Q: The target is small ribosomal subunit protein bS16 from Chloroflexota: MIKLRLRRTGSKKRPSYRIVVAPSTAPRDGRFLEIVGYYNPLNDPPTVSVKEARLFHWLSVGGQMTDSLKRILKYHGTIERYNLFKSGELTKEDLDVDTDKEGKVAESTETEVSEVEAPEIEMPEVELPTSG

The starting antibody Fv, numbered sequentially along each chain, is: VH: EVQLVESGGGLVQPGGSLRLSCAASGFSLDDAIMHWVRQAPGKGLEWVARIKNAGGNTRYADSVKGRFTISADTSKNTAYLQMNSLRAEDTAVYYCAKSDLLFPADGMDVWGQGTLVTVSS VL: DIQMTQSPSSLSASVGDRVTITCRASQDISKNKVQLLAWYQQKPGKAPKLLIYWASELQSGVPSRFSGSGSGTDFTLTISSLQPEDFATYYCQQLFSPLPTFGQGTKVEIK

Co-folded model of the target and the binder:
């Protein structure tokens, strides 16, 4: 059984989290199969970066989110987008769209400091970089 | 069992200083956001300050900024509120409270019982 | 700062009554359709207790007679059948901004 969960990373004073895919039998800090996103709780507001095509693939093949991950992704709008993807209202071209300048949420990097955007995320900008 | 216990309240003169402590048990400050919330006698709740994960990421209400400092010591699993230049309007019961670092927008799910600070001549 | 205004300031009700309390934010406090509002109960001489988060999600251990609703700027806490232990002051709090402000409180008295 495959779980999607948070894995703590970063330093004690600057914690951040990877969103990882792992076997359900693996320890929380143990082996994982893939990183599908990042969560930084220290930003104001907290920021999330999700590889939607990869996340939605794992969910579609029966991967289960922990309660913590589900709540974070609901707050950031990802759960609703997955439901729209399951219904066909979003397609693969709609996933991982980097909204030009407005509403951009920075991809997880080691220097995530001042990229704060509040605007609405506009659907259905499309570029699936790794669907292959 | 998750618990917060405040201490350090008391009577102090205007212009004086006081340090409040909030001892936490049942969770690590590394996984929490610690808050101070005060309540003047007969009044409502006023948020004062918070610190994320004991790491120095702090925010303050405008009414206390520059006078109060929130801090934490992970080795003692204790948060602190250093209060300087105290004024009569700082008289209140001071609660510490926590929210989860992962879910800062979920509200404050654990509270201490409060410690009274009285600022008067 | 986001100002939170509760109404009424106080009310009296009988056991078994349906009670509603409103909370109004000075601006929209939603993010991705999640309403960033919490409700607390405070009994005299006690610390506040979290009842509801995200405007409508019931905190673990809170009786199902409590419910929350609303969106944007207007929110309601409902007690469907008031019990003697529900005598308390209730506060809303916005958690949209880094400065999470409380409403002024609503005191519920049992007749």
């Amino acid at each position: 059984m495959i779980k999607l969960r948070l894995r703590r990373t970063g330093s004690k004073k600057r914690p951040s989290y990877r969103i990882v895919v792992a076997p359900s039998t693996a320890p929380r800090d143990g082996r994982f199969l893939e990183i599908v996103g990042y969560y930084n709780p220290l930003n104001d507001p907290p920021t999330v970066s999700v590889k939607e095509a990869r996340l939605f693939h794992w969910l579609s093949v029966g991967g289960q989110m922990t309660d913590s991950l589900k709540r974070i992704l609901k707050y950031h709008g990802t759960i609703e987008r997955y439901n729209l993807f399951k219904s066909g209202e979003l397609t693969k071209e709609d996933l991982d769209v980097d909204t030009d300048k407005e509403g951009k949420v920075a991809e997880s990097t080691e220097t995530e400091v001042s990229e704060v955007e509040a605007p609405e995320i506009e659907m259905p900008e499309v570029e699936l970089p790794t669907s292959g | 069992e998750v618990q917060l216990v405040e201490s350090g309240g008391g009577l102090v003169q205007p212009g004086g200083s006081l340090r409040l402590s909030c001892a936490a048990s049942g969770f690590s400050l590394d996984d929490a956001i610690m808050h101070w919330v005060r309540q003047a006698p007969g009044k409502g709740l006023e948020w004062v300050a918070r610190i994320k994960n004991a790491g120095g990421n702090t925010r303050y209400a405008d009414s206390v900024k520059g006078r109060f400092t929130i801090s934490a010591d992970t080795s003692k699993n204790t948060a602190y509120l250093q209060m300087n230049s105290l004024r009569a309007e700082d008289t209140a019961v001071y609660y510490c409270a926590k929210s989860d670092l992962l879910f800062p927008a979920d509200g404050m799910d654990v509270w201490g019982q409060g410690t009274l600070v009285t600022v008067s001549s | 700062d986001i100002q939170m205004t509760q109404s009424p300031s106080s009310l009296s009700a009988s056991v078994g009554d349906r009670v509603t309390i409103t909370c109004r934010a000075s601006q929209d406090i939603s993010k991705n359709k999640v309403q960033l509002l919490a409700w607390y109960q405070q009994k005299p001489g006690k610390a506040p207790k979290l009842l509801i988060y995200w405007a409508s999600e019931l905190q673990s251990g809170v009786p199902s007679r409590f419910s929350g609703s609303g969106s944007g700027t207007d929110f309601t806490l409902t007690i469907s059948s008031l019990q003697p232990e529900d005598f308390a002051t209730y506060y809303c709090q916005q958690l949209f901004s880094p400065l999470p402000t409380f409403g002024q409180g609503t005191k519920v008295e049992i007749k």

A: All structures and binding effects here are computed, not measured.

Q: Trial 1 makes light N32M and L36I in CDR-L1. Light Asn32 hydrogen-bonds to the backbone of target Tyr75, and light Leu36 packs against that tyrosine. Tighter or looser binding?

A: Looser, by prediction. Light Ile36 keeps its contact, while light Met32 rests on target His76 and Gly77 without the hydrogen bond, a plausible cost.

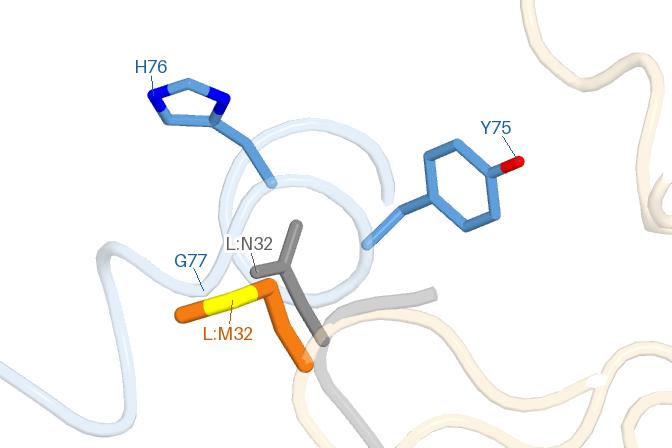
Light N32M near target Tyr75, His76 and Gly77, with the old side chain gray, the new one orange and target residues blue. These views use one predicted model apiece and draw its polar contacts as dashes; the description keeps to bonds found in a majority of the models.

Q: Trial 2 pairs heavy D30S with light K31N. Heavy Asp30 grazes target Lys12, and light Lys31 lies against target Tyr75. What is the predicted consequence?

A: None. Heavy Ser30 has no lasting contact. Light Asn31 adds a hydrogen bond to the target Tyr75 backbone, but heavy Ala105 leaves that residue, so gain and loss may cancel.

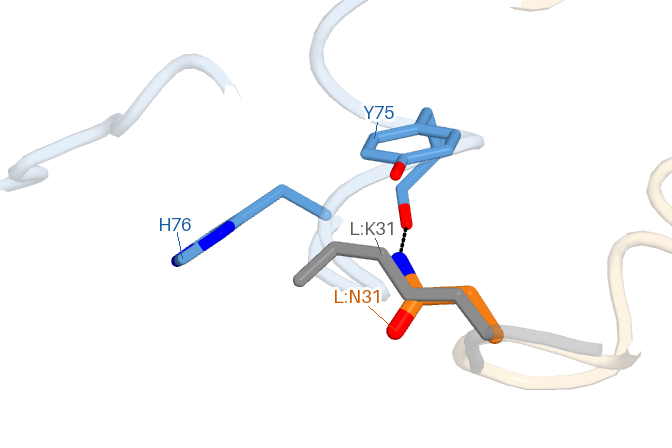
Light K31N beside target Tyr75 and His76.

Q: Trial 3 makes heavy N53Y and L101I. Heavy Asn53 has no stable contact, and heavy Leu101, in CDR-H3, sits on target Pro41. What happens to the interaction?

A: Nothing notable; it is predicted to hold. Heavy Tyr53 stays unengaged, and heavy Ile101 only brushes target Tyr39, Pro41 and Leu42. Close packing here seems dispensable.

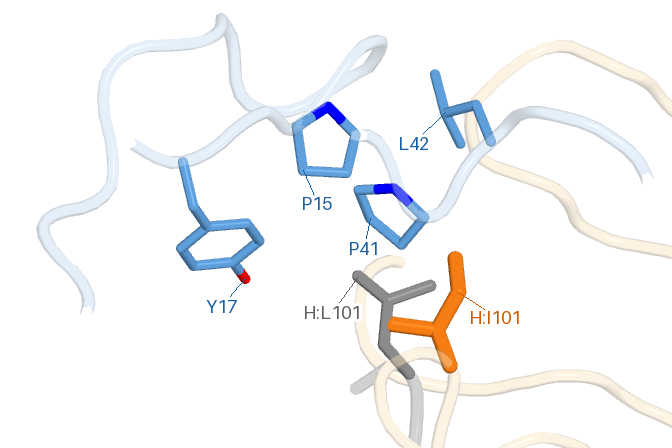
Heavy L101I with target Pro15, Tyr17, Pro41 and Leu42.

Q: Trial 4 combines light N32I, at the asparagine bonded to target Tyr75, with light W54F. That CDR-L2 tryptophan covers target Arg71, Lys74 and Tyr75. Does binding survive intact?

A: No, it weakens in the model, and the pose shifts. Light Ile32 touches target Gly77 but lacks the hydrogen bond, and the smaller light Phe54 scarcely reaches the helix. Either loss could outweigh a new contact between heavy Asp30 and target Lys12.

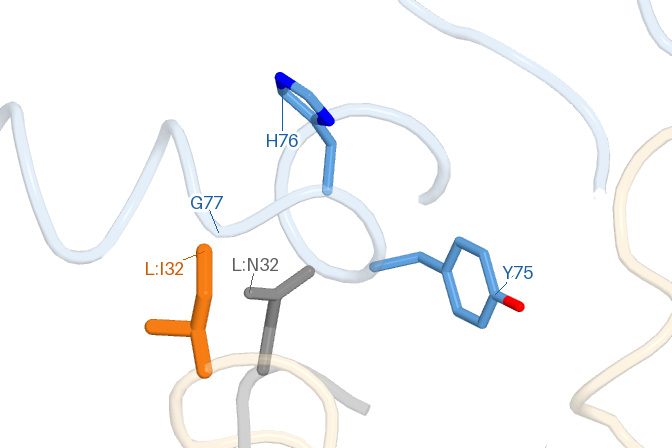
Light N32I near target Tyr75, His76 and Gly77.

Q: Trial 5 makes heavy N57V and P104R. Heavy Asn57 skims target Leu42 and Asp44, while heavy Pro104 nestles against target Pro46. Weaker or stronger?

A: Much weaker, as predicted. Heavy Val57 falls out of contact, and heavy Arg104 makes only glancing contacts, including target Asp44 and Pro46. Replacing a compact, rigid proline with a long charged side chain may disturb CDR-H3, though neither substitution is tried alone.

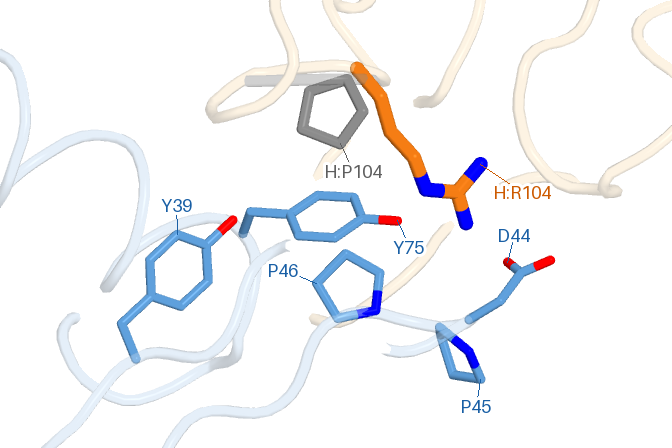
Heavy P104R with target Tyr39, Asp44, Pro45, Pro46 and Tyr75.

Q: For trial 6, imagine the reference with only heavy R59H and L101M. Heavy Arg59 forms a salt bridge with target Asp44, and heavy Leu101 touches target Pro41. How would affinity compare?

A: Predicted affinity is roughly unchanged. Heavy His59 touches target Asp44 without the bridge, and heavy Met101 reaches target Pro15 as well as Pro41. Heavy Arg50 and Lys52 also pair with that aspartate, perhaps cushioning the loss.

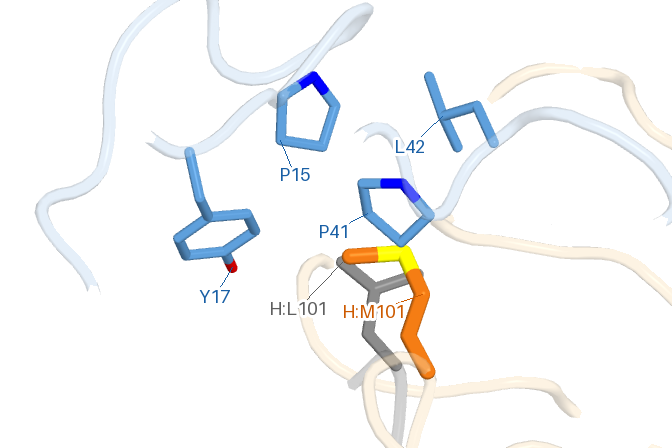
Heavy L101M with target Pro15, Tyr17, Pro41 and Leu42.

Q: Trial 7 makes light N32T and L36E, replacing the asparagine bonded to target Tyr75 and the leucine packed against it. Tighter or looser?

A: The prediction is looser. Light Glu36 hydrogen-bonds to target Tyr75, but light Thr32 loses the backbone bond, and light Val34 comes off target Lys74. Threonine is polar, yet may lack the reach to stand in for asparagine.

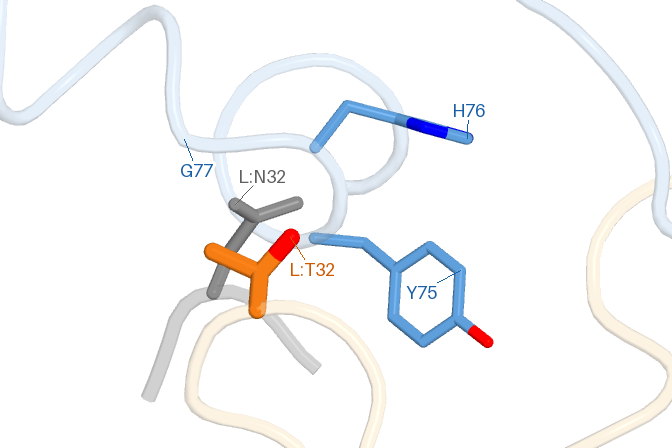
Light N32T near target Tyr75, His76 and Gly77.

Q: Trial 8 pairs heavy D30S with light K33G. Heavy Asp30 lightly touches target Lys12, and light Lys33 forms a salt bridge with target Glu80. What is the predicted consequence?

A: None. Light Gly33 gives up the bridge, heavy Ser30 makes only faint contacts, and heavy Asn53 settles on target Leu42. The bridge may be worth little, as is common when water competes for the charges.

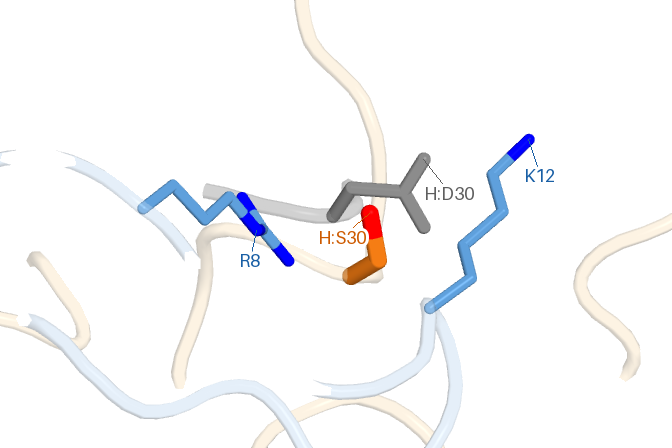
Heavy D30S near target Arg8 and Lys12.

Q: Trial 9 makes heavy D31R and light N32R. Heavy Asp31, in CDR-H1, pairs with target Arg8, and light Asn32 bonds to the target Tyr75 backbone. What does this do to the interaction?

A: It loosens the modelled interaction. Heavy Arg31 brings positive charge close to target Arg8 and Arg28, a likely repulsion even though heavy Asp30 takes over the salt bridge. Light Arg32 bonds to the backbone of target His76 instead of Tyr75, which may be a poor replacement.

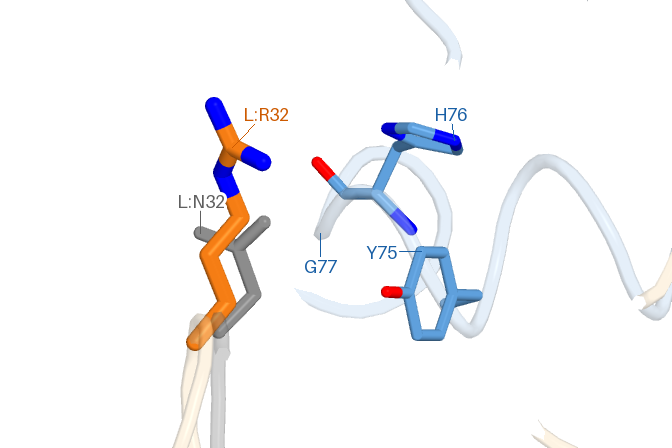
Light N32R near target Tyr75, His76 and Gly77.

Q: Trial 10 makes heavy G55S and N57Y in CDR-H2. Heavy Gly55 grazes target Lys13, and heavy Asn57 skims target Leu42 and Asp44. Does binding survive intact?

A: Yes, and it is predicted to improve, so this becomes the reference. Heavy Ser55 packs against target Leu42 and heavy Tyr57 against target Asp44. The added bulk probably fills space along this target loop, though the credit cannot be divided.

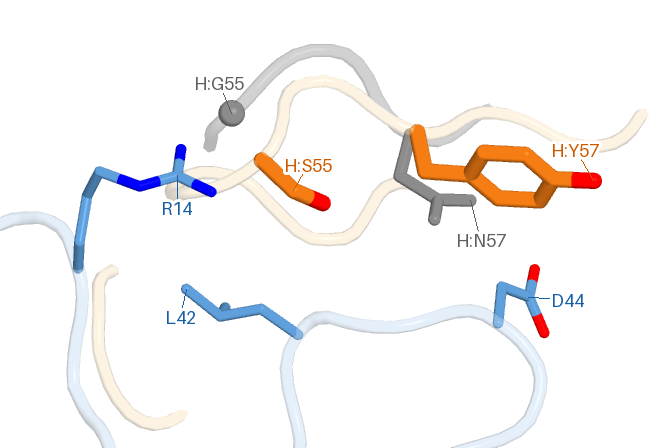
Heavy N57Y and G55S with target Arg14, Leu42 and Asp44, the old binder overlaid on the new pose.

Q: Trial 11 makes heavy Y57W, L102A and F103H. Heavy Tyr57 lies on target Asp44. Heavy Leu102 contacts target Tyr17, Tyr39 and Pro41, and heavy Phe103 contacts target Ser68, Arg71 and Ile72. Weaker or stronger?

A: Weaker, in the prediction. Heavy Trp57 keeps its contact, and heavy His103 adds a hydrogen bond to target Ser68. Heavy Ala102 retains a backbone hydrogen bond to target Tyr39 but loses the leucine's packing, and heavy Leu101 leaves target Leu42. Lost hydrophobic contact is the likeliest cause.

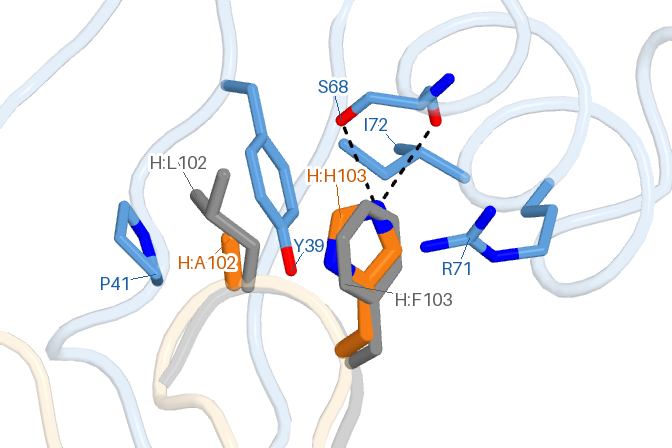
Heavy F103H and L102A with target Tyr39, Pro41, Ser68, Arg71 and Ile72, the old binder overlaid on the new pose.

Q: For trial 12, picture the reference with just heavy F103H and light L36V. Heavy Phe103 rests on target Ser68, Arg71 and Ile72, and light Leu36 on target Tyr75. How would affinity compare?

A: Predicted affinity is higher, and both substitutions carry forward. Heavy His103 preserves the ring packing while hydrogen-bonding to target Ser68, which seems to suit this partly polar patch. Light Val36 stays on target Tyr75, now joined by light Val34, and heavy Leu102 reaches target Leu6. This suggests histidine was not the problem in trial 11.

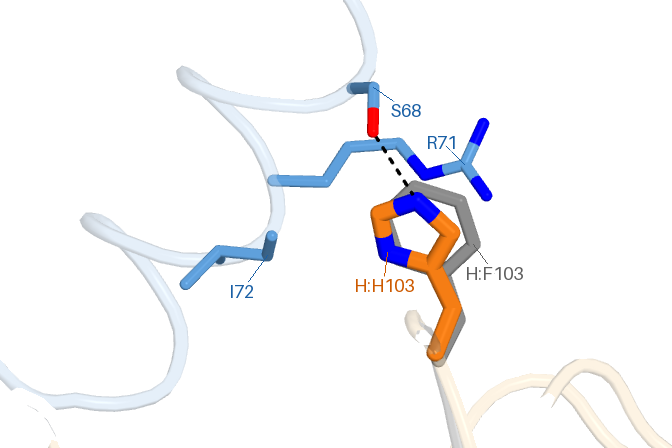
Heavy F103H with target Ser68, Arg71 and Ile72, the old binder overlaid on the new pose.

Q: Trial 13 makes heavy S28D and R50K. Heavy Ser28 has no regular partner, and heavy Arg50 forms a salt bridge with target Asp44. Tighter or looser?

A: Neither, really, in the model. Neither new residue holds a contact, but heavy Tyr57 gains a hydrogen bond to target Asp44, possibly compensating.

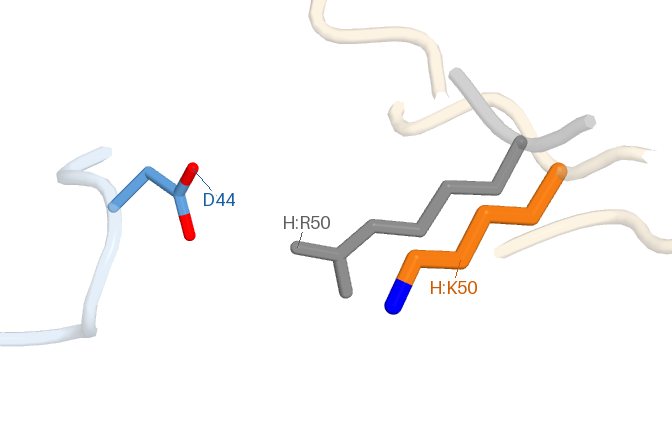
Heavy R50K near target Asp44.

Q: Trial 14 makes heavy R59Q and light L95I. Heavy Arg59 pairs with target Asp44, and light Leu95, in CDR-L3, brushes target Tyr75. A verdict on the predicted consequence?

A: None. Both new residues are out of contact, heavy Arg50 also loses its salt bridge, and heavy Leu102 leaves target Leu6. Heavy Tyr57 again hydrogen-bonds to target Asp44, but the contacts don't fully explain this tolerance.

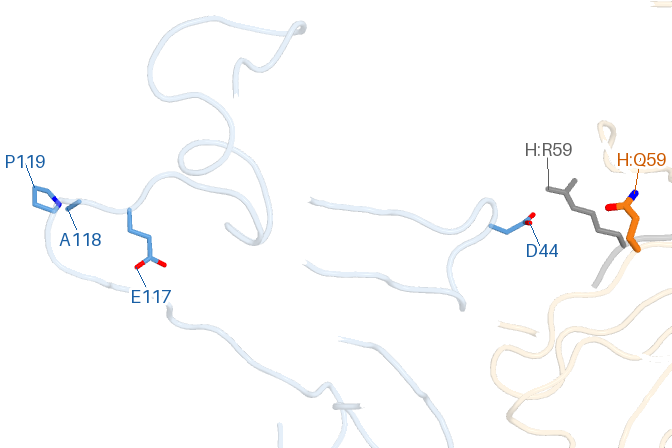
Heavy R59Q with target Asp44, Glu117, Ala118 and Pro119.

Q: Trial 15 makes heavy D30N, D106E and M108F. Heavy Asp30 now pairs with target Lys13, heavy Asp106 pairs with target Arg71, and heavy Met108 has no persistent contact. What happens to the interaction?

A: It is predicted to tighten, and all three are kept. Heavy Asn30 gives up its salt bridge, and heavy Phe108 stays off the target. The longer heavy Glu106 keeps its bridge and also packs against target Arg71, while light Trp54 gains contact with target Tyr75. A closer fit to that helix may explain the gain, though no substitution is isolated.

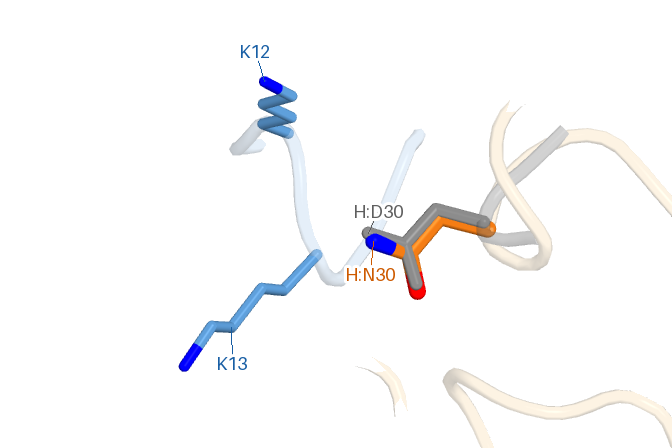
Heavy D30N near target Lys12 and Lys13.

Q: Which design is best overall?

A: The one from trial 15, with heavy D30N, G55S, N57Y, F103H, D106E and M108F, plus light L36V. Its predicted binding is far better than the start's, and its modelled interface is confident.

Its sequence is: VH: EVQLVESGGGLVQPGGSLRLSCAASGFSLNDAIMHWVRQAPGKGLEWVARIKNASGYTRYADSVKGRFTISADTSKNTAYLQMNSLRAEDTAVYYCAKSDLLHPAEGFDVWGQGTLVTVSS VL: DIQMTQSPSSLSASVGDRVTITCRASQDISKNKVQVLAWYQQKPGKAPKLLIYWASELQSGVPSRFSGSGSGTDFTLTISSLQPEDFATYYCQQLFSPLPTFGQGTKVEIK

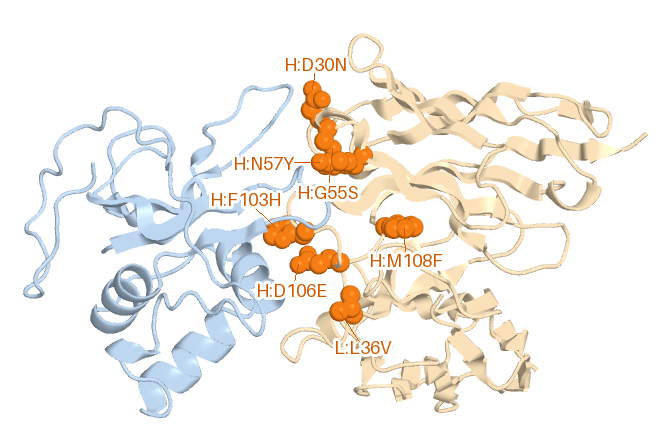
The final complex, with the target pale blue, the binder pale orange and side chains that differ from the start as orange spheres.

Q: What does this target want from a binder?

A: Along the target helix from Ser68 to Tyr75, the predictions favor a hydrogen-bonding ring at heavy 103, glutamate at heavy 106, tryptophan at light 54 and a small hydrophobic residue at light 36. They favor asparagine at light 32, since every design replacing it loses the target Tyr75 backbone bond and fares worse.

Around target Tyr17 and the stretch from Tyr39 to Asp44, they favor leucine at heavy 102, with serine at heavy 55 and tyrosine at heavy 57. Heavy 101 accepts several hydrophobic side chains, and the salt bridges from heavy 50, heavy 59 and light 33 appear expendable.

They disfavor positive charge at heavy 31, shrinking heavy 102 or light 54, and especially arginine at heavy 104 combined with valine at heavy 57. Because substitutions always come in groups, each single-position preference remains an inference.